# Editing a minibinder against a RelE/ParE family toxin

This site asks a binder to satisfy two kinds of chemistry at once. A β-strand offers backbone hydrogen bonds, which demand precise alignment, while the helices beside it mix hydrophobic side chains with charged ones that are costly to bury unpaired. The target is a type II toxin-antitoxin system RelE/ParE family toxin from Phyllobacteriaceae, and the binder has 94 residues. All structures and binding effects here are computed from modelled interfaces, not measured.

Target sequence: MKLVFLASTKPDLEWFRTYYEKIFPEGAGAARRQYVKAIDNIVFNPYIGRQVGMEGLRKFPVRKTPFAIVYEVFDDRVEIIRIWDQRADPELLELHEEAAVLE

Starting binder: MKIEFSKEDGKYIAELILDNGSAIVIITKEEGTLYIEGKIFVFNVRENREAADFIFDVILLFFPELEDDPDFKEFKRRFSKVFKKVLKEIDAEQ

In silico complex, binder last:
Amino acid sequence: MKLVFLASTKPDLEWFRTYYEKIFPEGAGAARRQYVKAIDNIVFNPYIGRQVGMEGLRKFPVRKTPFAIVYEVFDDRVEIIRIWDQRADPELLELHEEAAVLE
Amino acid sequence: MKIEFSKEDGKYIAELILDNGSAIVIITKEEGTLYIEGKIFVFNVRENREAADFIFDVILLFFPELEDDPDFKEFKRRFSKVFKKVLKEIDAEQ
């Protein structure tokens, strides 16, 4: 199962990195390990995350962090759409079809 | 740490070999593929001109000790040059 990072994850990855470099550096090692474990879980069982928004969209938490991976499952791949700080305004999450259609 | 760059059949290949693991990146005009720790990450190159930065961020998630490693800084510098060449090839198709 391959994982595809969509362009929408660019700001999320930057925030994830900045948060653990500047705001909570003491948690950086554990957070990275939990992120890798979350990816492992999704790779082994892509349907492990809870369905959110449109059909096919799923969310799986990065344990012990405020972050969750928002993704969609296809026959040959998982598309990672967001790495979402769950404390952020949910309206900024933008879980809807038009992002995929507006290319 | 060992760093190897090659080109084969229109694909640019960058390999990072560590004591505790490895990362292999294959880049084309369509996509970048990162093979790391038995996982496969794919980055759209045509629609994400910053895909190289995404690849570096994922490598650092698996090997955070590399963030200040001078060999990894050299890997990023050399890979960035390859990536810019790929972007120029994409732009030349227009």

At the start, the binder's fifth strand pairs with the target's strand at L3 and F5, and its first helix lies against target K10, L13, R17, R32, Y35 and V36. Each candidate is made from the best design so far, the parent sequence, and compared with it. Target residues are always labelled as such; the rest are the binder's.

## 1. F54→S

F54, in the first helix, rests against target T9, K10 and L13. Upon F54→S, the complex is predicted to form about as readily, and the parent stays. Serine only grazes target K10 and L13, so the ring apparently contributes little net benefit here.

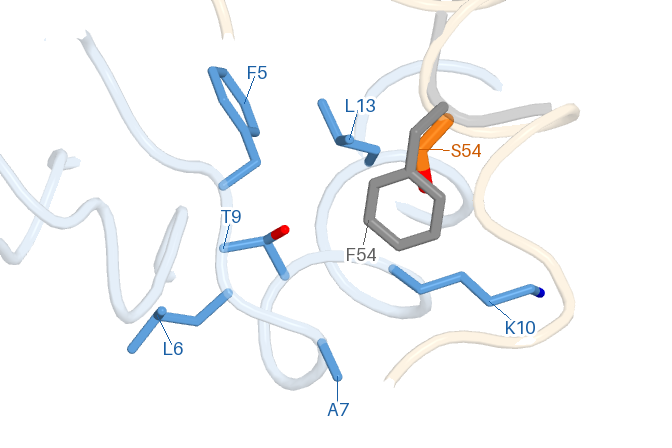
F54→S near target F5, T9, K10 and L13, with the old side chain gray, the new one orange and target residues blue. The close-ups each come from a single predicted structure, whose polar contacts are dashed; the description keeps to bonds found in a majority of the models.

## 2. K39→L/I40→A/F54→L

In the fifth strand, K39 touches target I39 and forms a salt bridge with target D40, while I40 contacts target K2 and hydrogen-bonds through its backbone to target L3. F54 sits as before. With these edits, predicted binding comes out weaker, and the parent is kept. No reliable pose emerges. Losing the salt bridge could matter, as could alanine's poor strand propensity, but the effects cannot be separated.

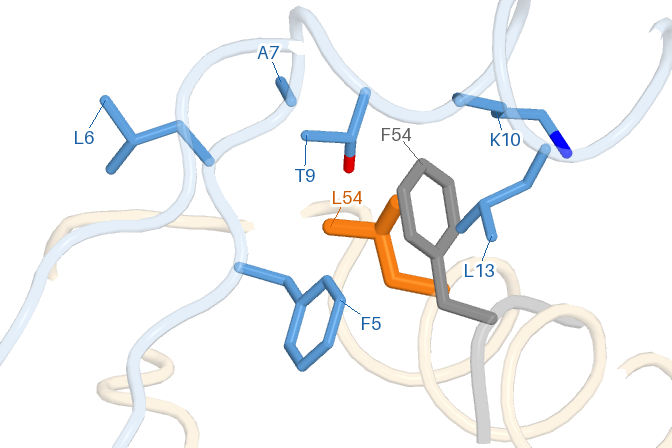
F54→L beside target F5, T9, K10 and L13.

## 3. D53→E

D53, in the first helix, makes no lasting contact with the target. Predicted affinity after D53→E is essentially unchanged, so the edit is not kept. Glutamate finds no steady partner either, and the same charge on a longer arm seems to make little difference.

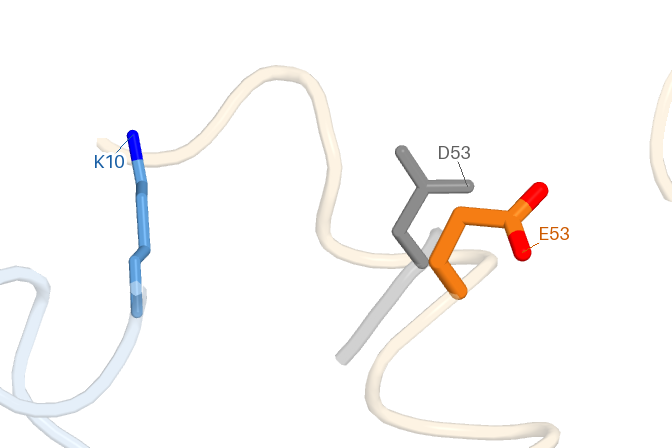
D53→E with target K10 nearby.

## 4. F41→E

F41 projects from the fifth strand onto target L3, F5 and I39. The binder bearing F41→E is predicted to stick better and becomes the parent.

The pose shifts, leaving E41 without a steady contact. The binder's first strand now engages: M1 makes a backbone hydrogen bond with target A7, and K2 lies against target V4 and L6. Meanwhile K39 loses target D40, and I40 its packing against target K2. The gain may come from this rearrangement, since glutamate is no obvious match for a hydrophobic patch.

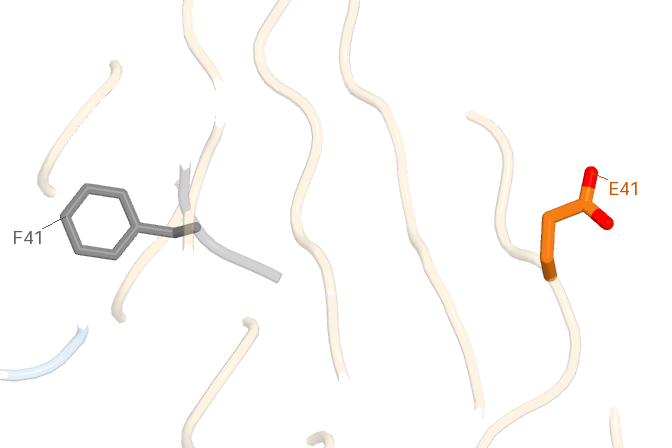
F41→E, with the old binder laid onto the new pose and no target residue close enough to draw.

## 5. F5→Y/V58→I/P64→R

Binder F5, in the first strand, makes a backbone hydrogen bond with target L3. Helical V58 touches target F5, and loop residue P64 touches target R32. In silico, the combination should lower affinity sharply, and it is dropped. The model cannot place this candidate with confidence. Repulsion between R64 and target R32 is one possibility, crowding by the other enlarged side chains another.

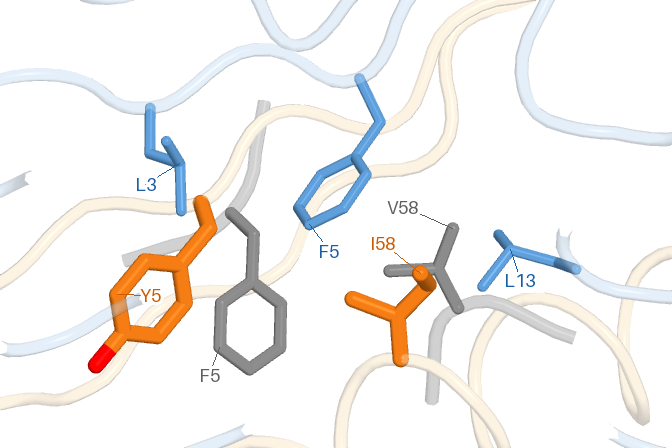
F5→Y/V58→I near target L3, F5 and L13.

## 6. E50→G

Loop residue E50 formed a salt bridge with target K10 at the start, but in this parent only brushes it. Upon E50→G, the complex is predicted to form more readily, and the edit is carried forward. Glycine makes similarly slight contact, so the contacts do not explain the gain. The loop may relax, or benefit from shedding an acid that initially lay near target E14.

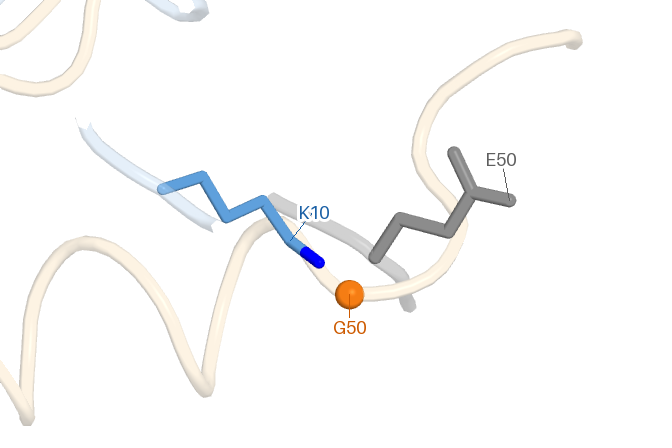
E50→G beside target K10.

## 7. I3→W/E4→Y/L61→V

In the first strand, I3 hydrogen-bonds through its backbone to target F5, and E4 pairs with target K2. Helical L61 nestles against target L13, F16 and Y35. With these edits, computed binding comes out far weaker, and the parent stands. There is no dependable pose to inspect. The new aromatics may disrupt the strand, or the shorter valine may fall short of the hydrophobic patch.

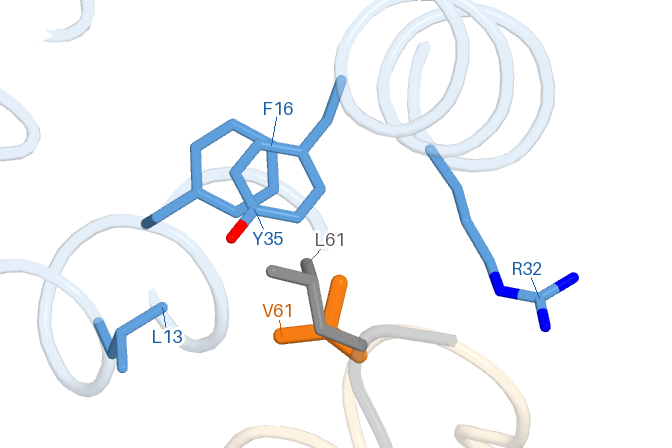
L61→V among target L13, F16, R32 and Y35.

## 8. T33→V/L61→M/F62→Y

T33, in the fourth strand, has no steady target contact. L61 lies against target L13, F16 and Y35, and its neighbour F62 against target F5. Predicted affinity after these edits is improved, and all three enter the parent.

M61 keeps leucine's partners and adds target R32, Y62 lies on target V36, and V33 remains out of contact. Binder F5 also picks up target F5. Flexible methionine plausibly fits this uneven surface well, though no single edit can take the credit.

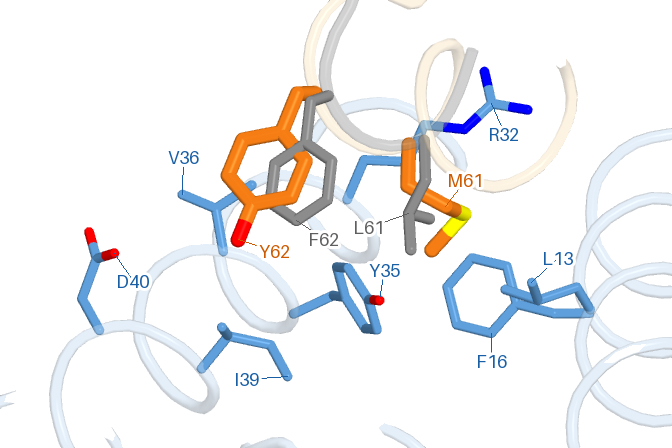
L61→M/F62→Y facing target L13, F16, R32, Y35 and V36.

## 9. F54→W

F54 now contacts target F5, L6, A7, K10 and L13. The binder bearing F54→W is predicted to stick less well and is set aside. Tryptophan keeps target F5 and L13 and hydrogen-bonds to target T9, but the pose moves. M1 and K2 lose their hold on target A7, V4 and L6, while K39 regains target D40 and I40 bonds to target L3. The larger ring probably cannot fit without displacing the binder.

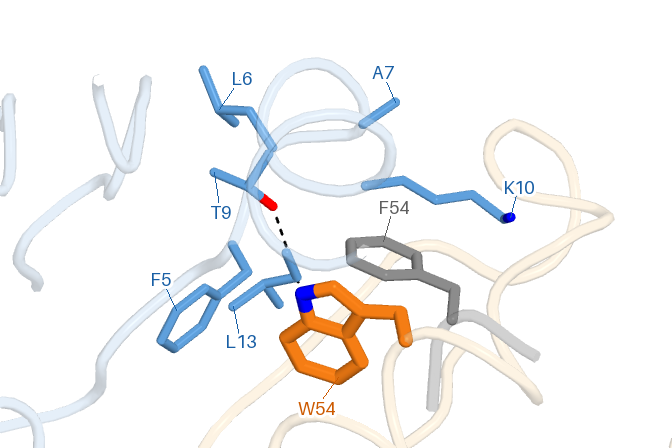
F54→W against target F5, T9, K10 and L13.

## 10. F54→V

The parent's F54 again spans target F5, L6, A7, K10 and L13. In silico, F54→V should lower affinity greatly, so phenylalanine stays. No convincing pose is found. Lost bulk alone is an unlikely cause, because serine was tolerated earlier; valine's β-branching may sit badly in this helix.

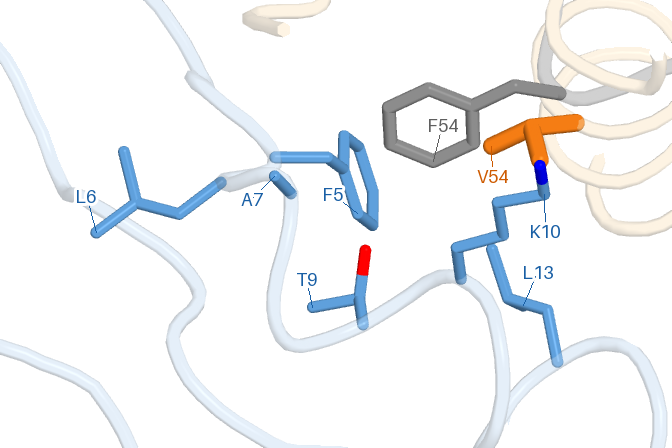
F54→V near target F5, A7, K10 and L13.

## 11. K2→H/E4→K/E67→I

Binder K2 lies on target V4 and L6, and E4 forms a salt bridge with target K2. Loop residue E67 pairs with target R17 but is also near the like-charged target E21. Upon these edits, the complex is predicted to form about as readily, and the parent is retained. H2 preserves the packing, K4 skims target L3 and V4, and I67 skims target R32. Either these salt bridges are worth little in this parent or the edits offset one another.

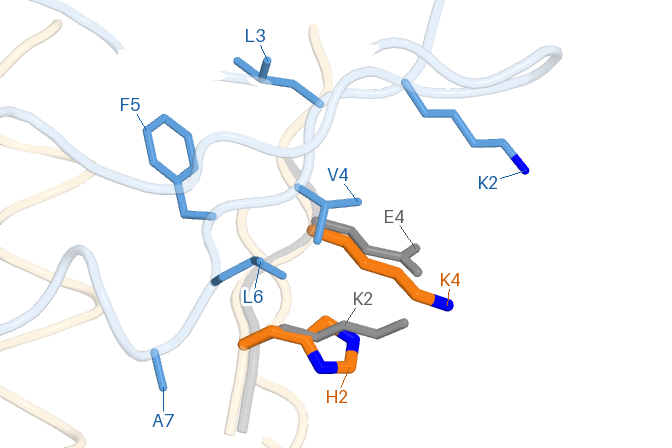
K2→H/E4→K along the target segment from K2 to A7.

## 12. P64→G

P64, in the loop after the first helix, leans on target R32. With P64→G, predicted binding comes out stronger, giving a new parent. Glycine hardly reaches target R32, and both K2 and F54 lose target L6. Since contacts diminish, the benefit may lie in the backbone, with a freer loop letting the helix settle.

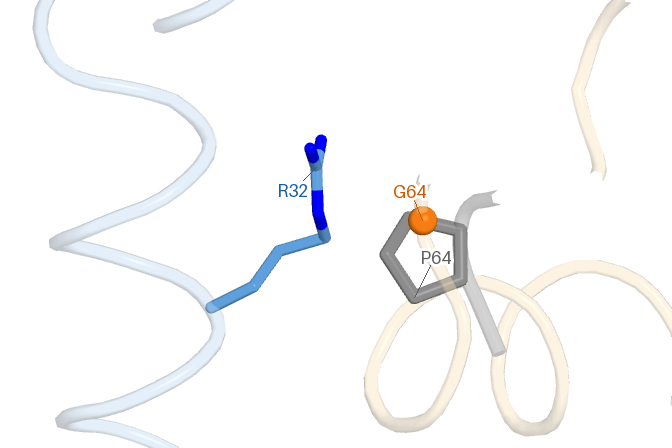
P64→G beside target R32.

## 13. E41→W/V58→P/E67→N

E41 has by now settled against target L3 and F5. V58 lightly touches target L13, and E67 lies near target E21. Predicted affinity after these edits is greatly reduced, and none is kept. The model offers no trustworthy pose. Proline within a helix is a natural suspect, since it breaks backbone hydrogen bonding, but the other edits may contribute.

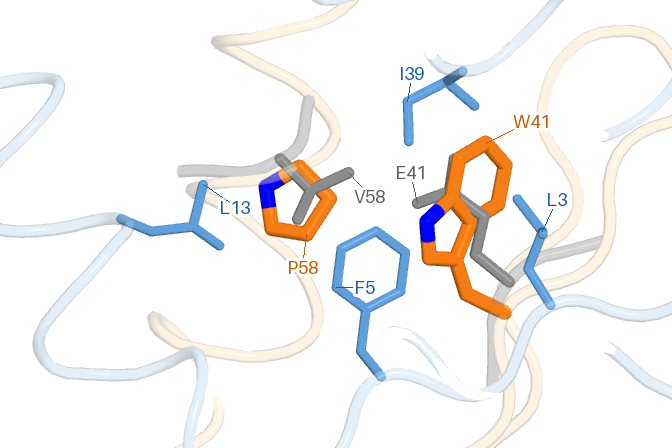
E41→W/V58→P near target L3, F5, L13 and I39.

## 14. E41→I

E41 again starts against target L3 and F5. The binder bearing E41→I is predicted to stick far less well, so glutamate remains. Isoleucine touches the same residues, and K39 gains contact with target D40, so the contacts do not account for the loss. Glutamate has now outperformed both phenylalanine and isoleucine, perhaps because a charge on this strand discourages competing arrangements.

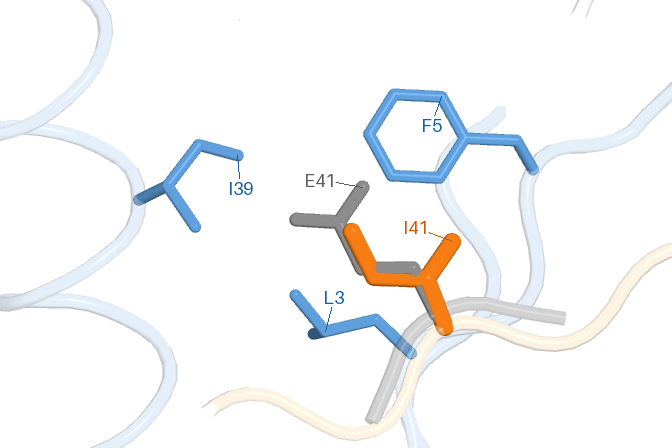
E41→I facing target L3, F5 and I39.

## 15. E67→I

E67 sits near target E21, an apparently unfavorable pairing. In silico, E67→I alone should lower affinity sharply, and it is discarded. Isoleucine has no steady contact, although K2 and F54 regain target L6 and Y62 reaches target I39. Glutamate may help through the nearby target arginines, with which it pairs in other models. The same edit was tolerated in candidate 11, so its cost seems to depend on the accompanying edits or on residue 64.

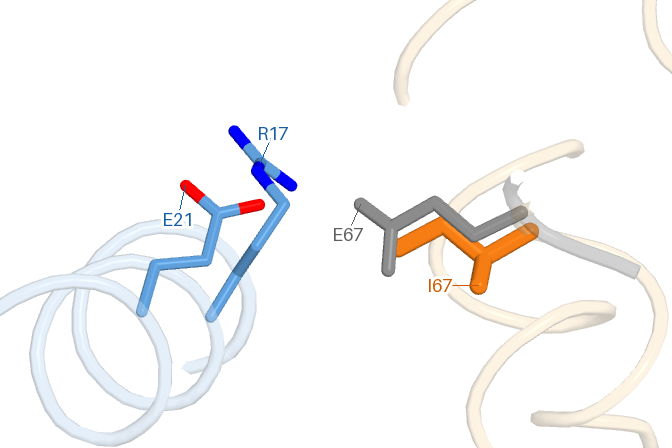
E67→I near target R17 and E21.

## 16. E41→Q/D57→F/G64→A

E41 contacts target L3 and F5, and G64 grazes target R32. Helical D57 touches target L13 and forms a salt bridge with target R17. Upon these edits, the complex is predicted to form far less readily, and the parent holds.

In a shifted pose, Q41 keeps only target F5, F57 lies on target F16 and R17, and A64 meets target R32. F54 trades target F5 for E14, and M61 loses target L13. The missing salt bridge is a plausible cause, but two earlier helpful edits are altered too.

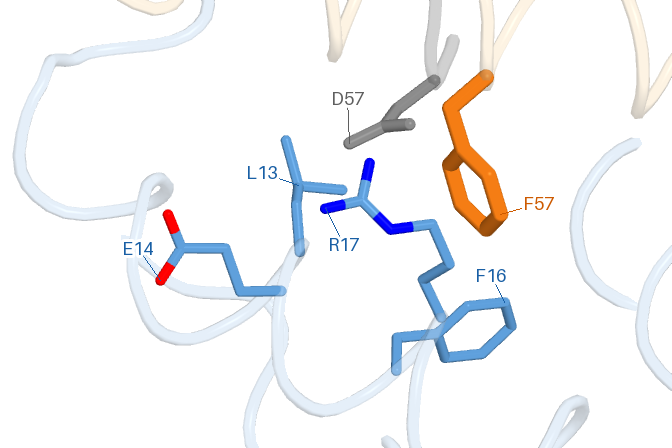
D57→F among target L13, E14, F16 and R17.

## 17. F54→S

In the current parent, F54 lies against target F5, T9, K10 and L13. With F54→S, predicted binding comes out far stronger, and this becomes the parent. Serine just brushes target K10 and L13. V58 now packs against target L13 as M61 releases it, and K39 gains contact with target D40.

A small polar residue may let the helix seat better, which neither tryptophan nor valine achieved. The same edit was neutral in candidate 1, so the benefit evidently depends on the intervening changes.

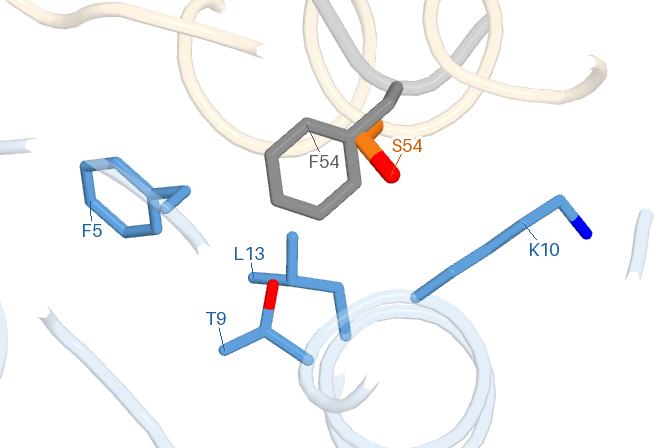
F54→S beside target F5, T9, K10 and L13.

## 18. K39→Y

K39 lies against target I39 and D40, forming a salt bridge with the latter. Predicted affinity after K39→Y is greatly reduced, and lysine stays. No credible pose remains. Tyrosine cannot supply the positive charge, and candidate 2 also lost its pose with K39 replaced, suggesting that this residue helps position the strand.

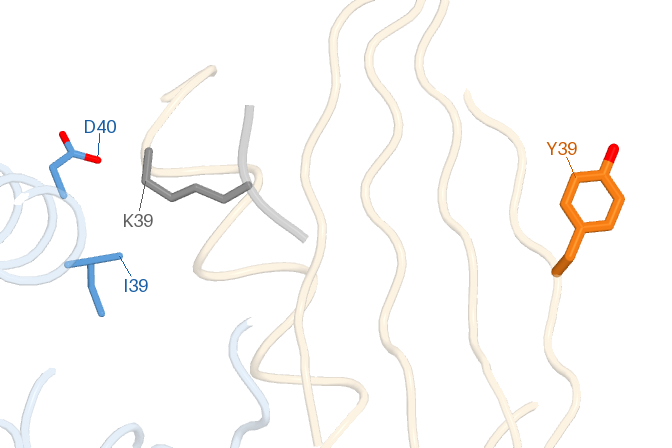
K39→Y near target I39 and D40, with the variant laid onto the earlier design's pose.

## What the target asks of a binder

The best design overall is candidate 17, carrying T33→V/F41→E/E50→G/F54→S/L61→M/F62→Y/P64→G. It has a confidently modelled interface and is predicted to bind far better than the start.

Final binder: MKIEFSKEDGKYIAELILDNGSAIVIITKEEGVLYIEGKIEVFNVRENRGAADSIFDVILMYFGELEDDPDFKEFKRRFSKVFKKVLKEIDAEQ

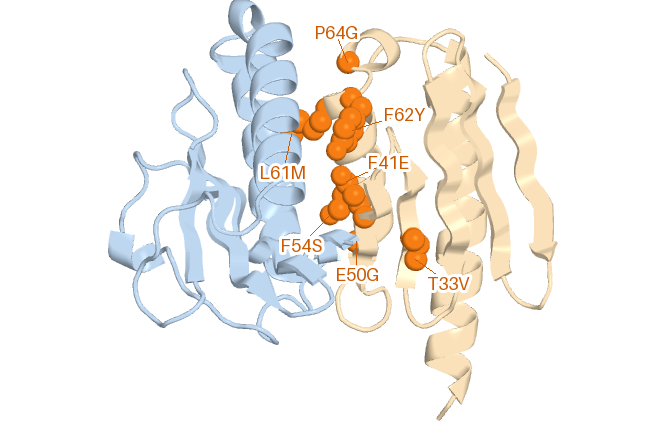
The final complex, with the target pale blue, the binder pale orange and side chains that differ from the start as orange spheres.

The predictions favor a binder that pairs with the target's strand, here through backbone hydrogen bonds from I40 and V42 to target L3 and F5, with F43 packing on target F5. Alongside, they favor hydrophobic and aromatic helix residues: V58 on target L13, M61 on target F16, R32 and Y35, and Y62 on target V36.

Complementary charges complete the interface, with K39 meeting target D40, D57 meeting target R17 and E67 meeting target R32. The evidence for D57 is less direct, since it was never changed alone.

Elsewhere, the predictions favor glutamate at 41, glycine at loop positions 50 and 64, and, with the other edits in place, serine at 54. They argue against phenylalanine or isoleucine at 41, tryptophan or valine at 54, and simply swapping the charge at 39 or 67 for a hydrophobic side chain.